Interviewer: The target is the ribosomal processing cysteine protease Prp: MIRVTVLVDSEQHYAGIQMLGHAGLSDDHQEGQELVCAAVSALTFNMTNSVEQFTEDSFEVDQEEKSGAFHFRFTSNISSGSQLLMNSLVLGLQDIEEEYGEPYIKIRFKEV

The starting binder is a nanobody: EVQLVESGGGLVQAGGSLRLSCVASGIDVENNRMAWYRQPPGNERDWVATINSRNPYYADSVKGRFTVSRDNAKNTLYLQMNSLEPEDTATYYCWDRRNQIWGQGTLVTVSS

Modelled complex:
């Protein structure tokens, strides 16, 4: 299961995202695991690359392939462009959660 | 301006039922994808249920016990919660997917 935590700031903007794990574990169908992991990875890297390419915003990113860990956090003001990119990412992840559910993905929101 | 106001929370014994309401302004609940989330004490805010144009979707933990619906004439989203368990204790939030805006929440406490 991919556990996703979306960080929400006091202005209700998405200030970061944390991910841990891989889609599906010991009892899951391998085809569903590959599809969910690929979809989550594509959306996540597209968001990160888009923030880097199209905005001036500062951020930190850390990832670890073995655990499936991914940590992204803005370290500056969050531009309207970055807000849109984060909203787009969250929308896509929520669509995956609604379609596949547990044991593949679970999204939580945490106020920071 | 979009506003969401939740109500209907309270104290209920395990096995009981509650109906939560979310009155919306600035959007039409009929034409929007809307959701319920919940935040247990000391924890992150988790997805509970979504209603879109065609189908409702539920987290595995609430399937068969909770029902999301809407009343377009009152511009109100509902969450009918049956067979409540102590682990359902949380602040429940209405969420507007289009604008990605939360309400203030309503507290549900389920006593054992």
């Amino acid at each position: 299961m991919i556990r996703v935590t979306v960080l929400v700031d006091s202005e209700q903007h998405y200030a970061g995202i944390q991910m841990l794990g891989h889609a599906g574990l010991s009892d899951d169908h391998q085809e569903g695991q590959e599809l969910v992991c690929a979809a989550v990875s594509a959306l996540t890297f597209n968001m990160t690359n888009s923030v880097e390419q199209f905005t001036e915003d500062s951020f930190e990113v850390d990832q670890e392939e073995k655990s499936g860990a991914f940590h992204f956090r803005f370290t500056s003001n969050i531009s309207s462009g970055s807000q849109l990119l984060m909203n787009s990412l969250v929308l896509g992840l929520q669509d995956i959660e609604e379609e596949y559910g547990e044991p593949y993905i679970k999204i939580r929101f945490k106020e920071v | 301006e979009v506003q969401l106001v939740e109500s209907g929370g309270g104290l209920v014994q395990a096995g009981g039922s509650l109906r939560l309401s979310c009155v919306a302004s600035g959007i039409d609940v009929e034409n929007n994808r809307m959701a319920w989330y919940r935040q247990p004490p000391g924890n992150e805010r988790d997805w509970v249920a979504t209603i879109n144009s065609r189908n409702p979707y539920y987290a595995d933990s609430v399937k068969g016990r909770f029902t999301v619906s809407r009343d377009n004439a009152k511009n109100t989203l509902y969450l009918q919660m049956n067979s409540l368990e102590p682990e359902d204790t949380a602040t429940y939030y209405c969420w507007d997917r289009r604008n990605q805006i939360w309400g203030q929440g309503t507290l549900v406490t389920v006593s054992s």

Which part of Prp are we looking at?

Designer: A helical stretch bearing N87, V90, L91, Q94, D95 and E98, strand residues T5 and K106 to E111, and loop residues Q12 and Y14. Nanobody numbering is sequential along the chain. All structures and outcomes here are computed, not measured. The starting design, our first reference, has no reliably predicted pose.

Interviewer: What does R97Y do in the binder's CDR3?

Designer: It ranks higher and becomes the reference. A defined pose appears, with the tyrosine lying against target L91 and Q94 and hydrogen bonding to E98. The exposed leucine plausibly prefers a nonpolar surface to a charged neighbor.

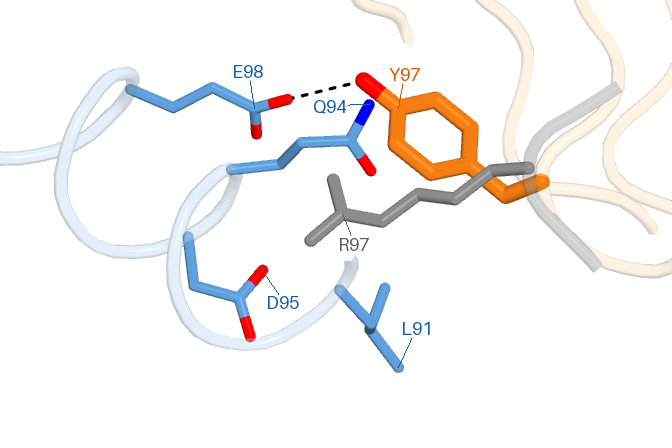
R97Y beside target L91, Q94, D95 and E98, with the old side chain in gray, the new in orange and target residues in blue. Throughout, dashed lines are the polar contacts of just the one model drawn; the discussion ignores those that don't recur across predictions.

Interviewer: And Y97Q at the same position?

Designer: Computed binding goes down, so Y97 stays. The pose becomes uncertain again. Glutamine can form hydrogen bonds, but probably offers too little nonpolar surface for target L91.

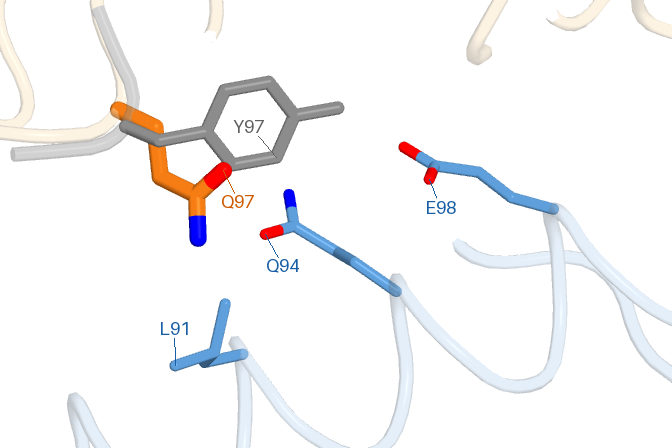
Y97Q with target L91, Q94 and E98.

Interviewer: What about Y57W in CDR2?

Designer: A predicted gain, and it carries forward. Where tyrosine only grazes target E98, tryptophan packs against it and donates a hydrogen bond. That seems to outweigh two lost contacts: binder D46's salt bridge to target R108, and binder W47's packing on target E97.

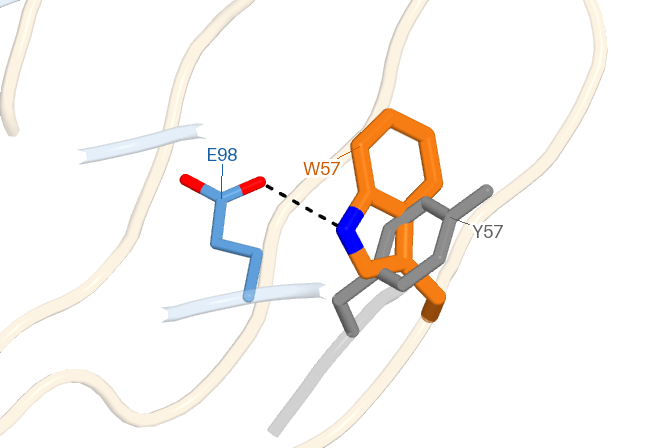
Y57W with target E98.

Interviewer: How does W57L+W95I+Q100Y fare?

Designer: It ranks far lower and is dropped. In the reference, W57 contacts target E98, W95 in CDR3 rests on Q94, and Q100, also in CDR3, packs against Y14 and N87, hydrogen bonding to the former and to the latter's backbone. The variant has no dependable pose, and we cannot tell which edit is responsible.

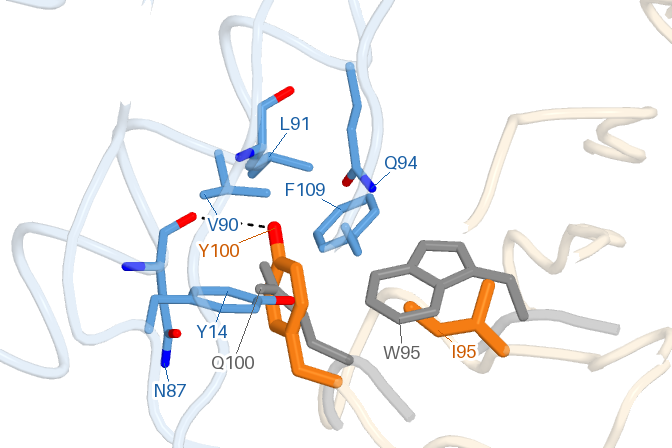
Q100Y and W95I with target Y14, N87, V90, L91, Q94 and F109.

Interviewer: And S53E+N55R+W95Q?

Designer: Computed binding rises sharply, making this the reference. Q95 trades tryptophan's packing on target Q94 for hydrogen bonds to Q94 and Y14. CDR2 positions 53 and 55 make no lasting contact before or after. Binder framework residue R45 now pairs backbone to backbone with target F109, packs against it and forms a salt bridge with E111, while binder W47, T50 and Y97 let go of E98. A smaller, polar residue at 95 may let the framework settle against the strand, but no variant isolates that edit.

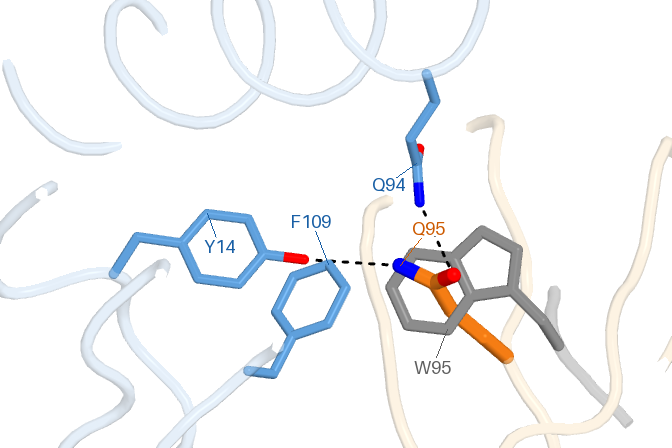
W95Q with target Y14, Q94 and F109.

Interviewer: What comes of D28I in CDR1?

Designer: The ranking is essentially unchanged, and D28 stays. Neither side chain holds a contact with the target.

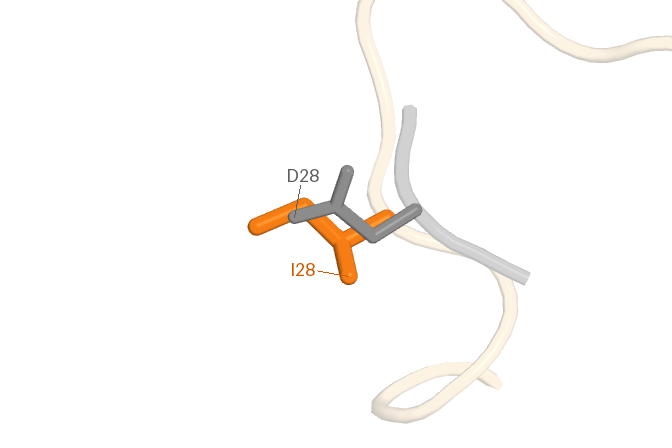
D28I, with no target residue near enough to draw.

Interviewer: What happens with R33Y+Q95E+N99G?

Designer: A large predicted loss, so the reference stands. No reliable pose remains. R33 in CDR1 forms salt bridges with target D95 and E98, which tyrosine cannot do. Glutamate at 95 lacks the hydrogen bond donor that Q95 can offer target Y14 and Q94, while N99 in CDR3 only brushes N87. The first two edits are plausible causes, though their effects are entangled.

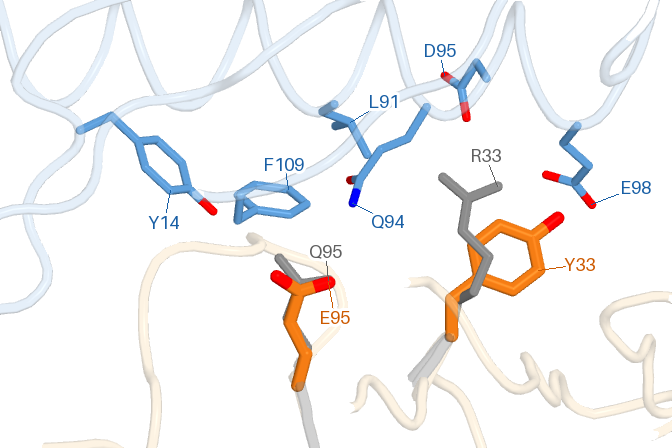
R33Y and Q95E, laid onto the reference pose, with target Y14, L91, Q94, D95, E98 and F109.

Interviewer: And Q100N alone?

Designer: It is predicted to weaken binding greatly, and Q100 stays. The glutamine hydrogen bonds to target Y14 and Q94 and nestles against Y14, N87 and V90. With asparagine, the pose is unresolved. The amide is the same but one carbon shorter, which suggests that reach matters here.

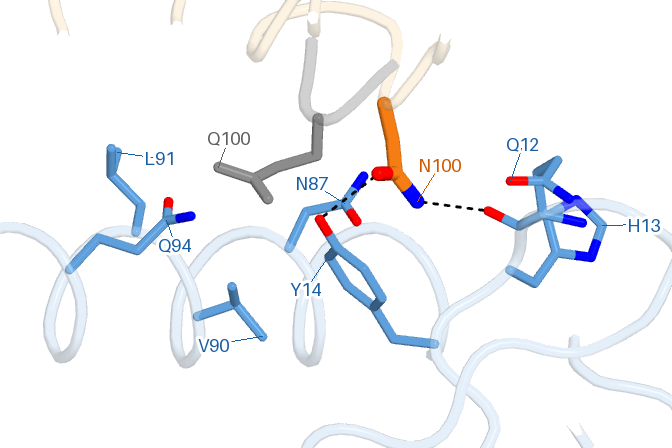
Q100N with target Q12, H13, Y14, N87, V90, L91 and Q94.

Interviewer: Where does Y97T+N99D+Q100R land?

Designer: Far lower in the ranking, so none of it is kept. No clear pose emerges. The variant removes the ring lying on target L91 and Q94, puts an acid near N87, and replaces the well-connected Q100 with a longer, charged side chain. Any of these could contribute.

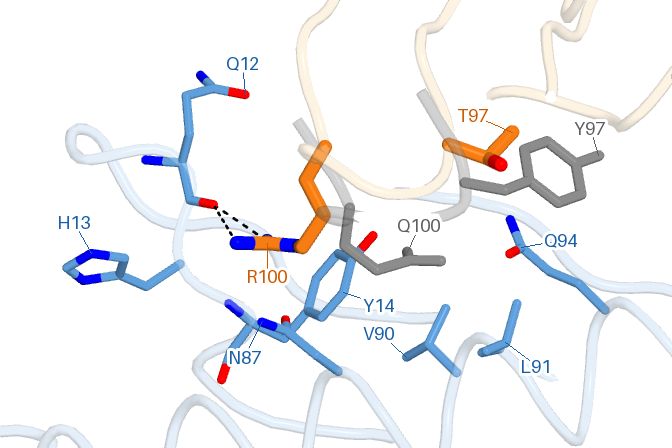
Q100R and Y97T with target Q12, H13, Y14, N87, V90, L91 and Q94.

Interviewer: What about R33N+W57R+Q100V?

Designer: It is predicted to impair binding severely and is set aside. The pose shifts. N33 loses the salt bridges to target D95 and E98, and R57 pairs with E99 instead of packing on E98. V100 still touches Y14 and N87, but its side chain cannot hydrogen bond. Binder E44 and D46 gain contacts along the target strand, while binder Y93 and W102 lose hydrogen bonds to E111 and Y14. The new contacts apparently do not make up for the old.

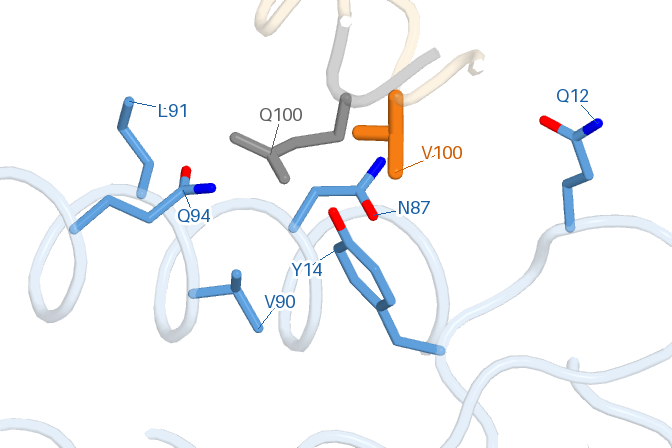
Q100V with target Q12, Y14, N87, V90, L91 and Q94.

Interviewer: And V29I+R33K+Y97V?

Designer: This variant is predicted to strengthen binding and takes over as the reference. K33 keeps both salt bridges to target D95 and E98. V97 only skims L91 and Q94, so a ring is not essential there, and CDR1 position 29 stays out of contact. Binder G103 gains a backbone hydrogen bond to target Q12. These contacts do not clearly explain the gain or assign it to one edit.

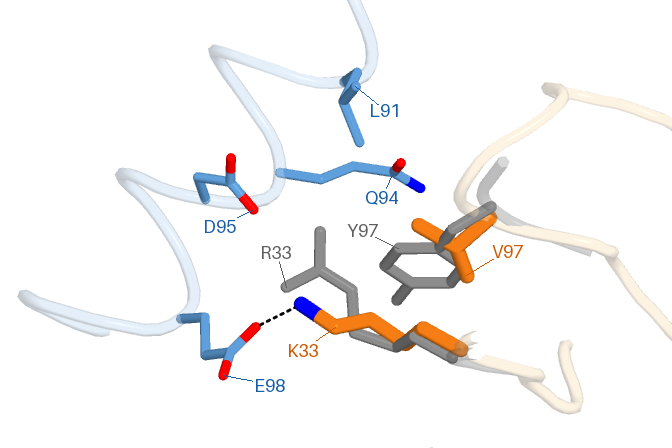
R33K and Y97V with target L91, Q94, D95 and E98.

Interviewer: What does W57Y do in this setting?

Designer: Computed binding goes down, and W57 is retained. Both rings pack against target E98, but the variant loses hydrogen bonds from binder Y93 to target E111 and from binder G103 to target Q12. Perhaps the larger ring helps seat the whole nanobody.

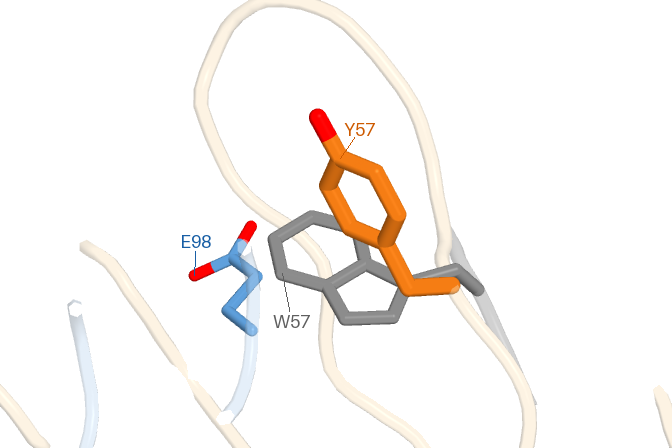
W57Y with target E98.

Interviewer: How about N99S?

Designer: It ranks about level with the reference, which keeps N99. Either residue makes only glancing contact with target N87.

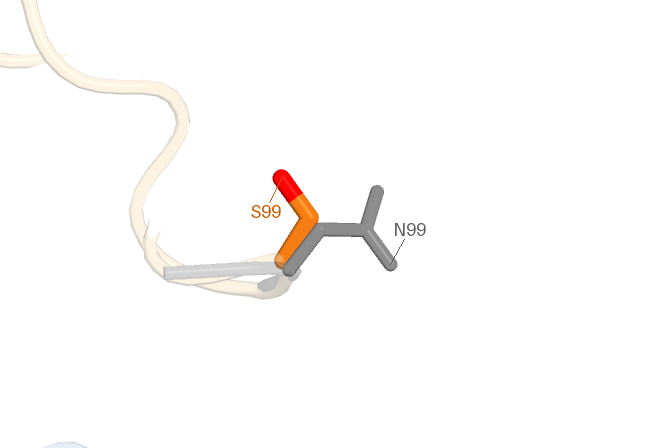
N99S, with no target residue near enough to draw.

Interviewer: And K33V?

Designer: A steep predicted loss, so K33 stays. Valine cannot replace the salt bridges to target D95 and E98, and the pose is no longer well defined. Since arginine and lysine both serve here, this single edit points to a need for a long, positive side chain.

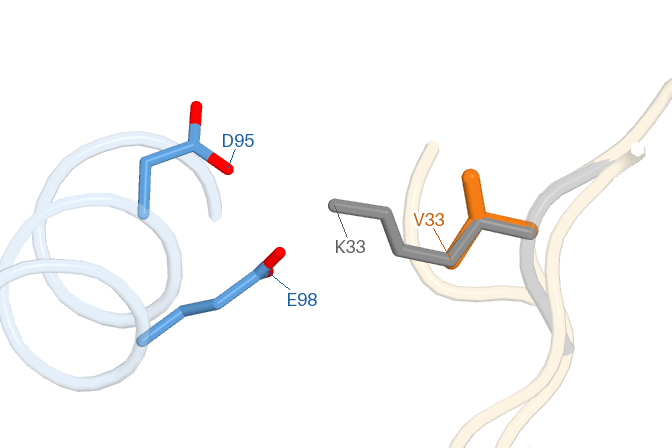
K33V, laid onto the reference pose, with target D95 and E98.

Interviewer: What is the result of W57G+Q95V+Q100G?

Designer: It ranks much lower and is discarded. It removes the ring on target E98, the amide at 95 that bonds to Q94, and the side chain at 100 that spans Y14, N87, V90 and Q94. No convincing pose is left, and the three effects cannot be separated.

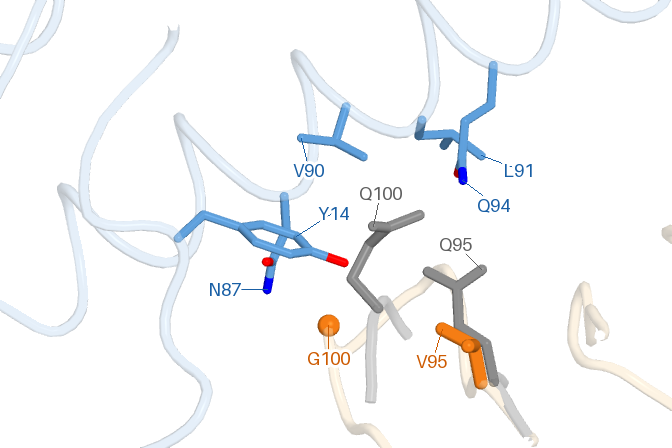
Q100G and Q95V with target Y14, N87, V90, L91 and Q94.

Interviewer: And W57Y+R98A+Q100N?

Designer: Computed binding falls sharply, leaving the reference in place. Y57 still packs on target E98, and CDR3 position 98 goes from grazing L91 to grazing N87. N100 keeps hold of Y14 and bonds to Q12's backbone, but no longer reaches N87, V90 or Q94. Binder E44 and W47 gain contacts, while D46 loses its salt bridge to target K106, and Y93 and W102 lose hydrogen bonds. The result fits the losses seen with W57Y and Q100N separately; R98A's share is unknown.

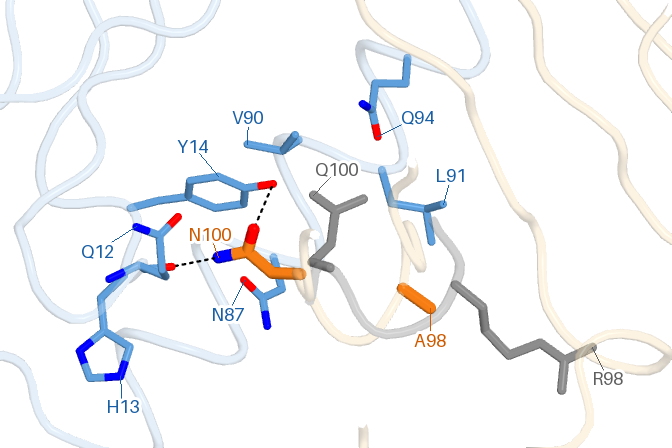
Q100N and R98A with target Q12, H13, Y14, N87, V90, L91 and Q94.

Interviewer: Which design comes out best overall?

Designer: The one carrying V29I+R33K+S53E+N55R+Y57W+W95Q+R97V, which ranks far above the start and has a confidently predicted interface: EVQLVESGGGLVQAGGSLRLSCVASGIDIENNKMAWYRQPPGNERDWVATINERRPWYADSVKGRFTVSRDNAKNTLYLQMNSLEPEDTATYYCQDVRNQIWGQGTLVTVSS

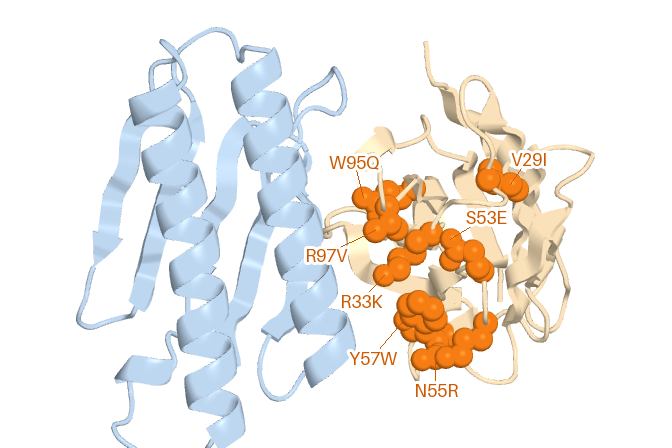
The final complex, with the target in pale blue, the binder in pale orange and side chains that differ from the start as orange spheres.

Interviewer: So what does this target want from a binder?

Designer: Along the helix, the predictions favor lysine or arginine at binder position 33 for target D95 and E98, and tryptophan at 57 against E98. They favor glutamine at 100, linking Y14 to N87, V90 and Q94, and the best design has another at 95 bonding to Q94. Position 97 accepts tyrosine or valine near L91, while 28 and 99 tolerate the edits tried.

The framework supplies much of the remaining modelled interface, though it is never edited. Binder R45 pairs with target F109's backbone, R45 and Y93 engage E111, D46 forms salt bridges with K106 and R108, and E44 rests on R108. Binder Y37 and W102 pack on F109 and hydrogen bond to Q94 and Y14 respectively, and G103 bonds to Q12.

The predictions argue against removing the positive charge at 33, shortening the glutamine at 100, shrinking the ring at 57 or placing glutamine at 97.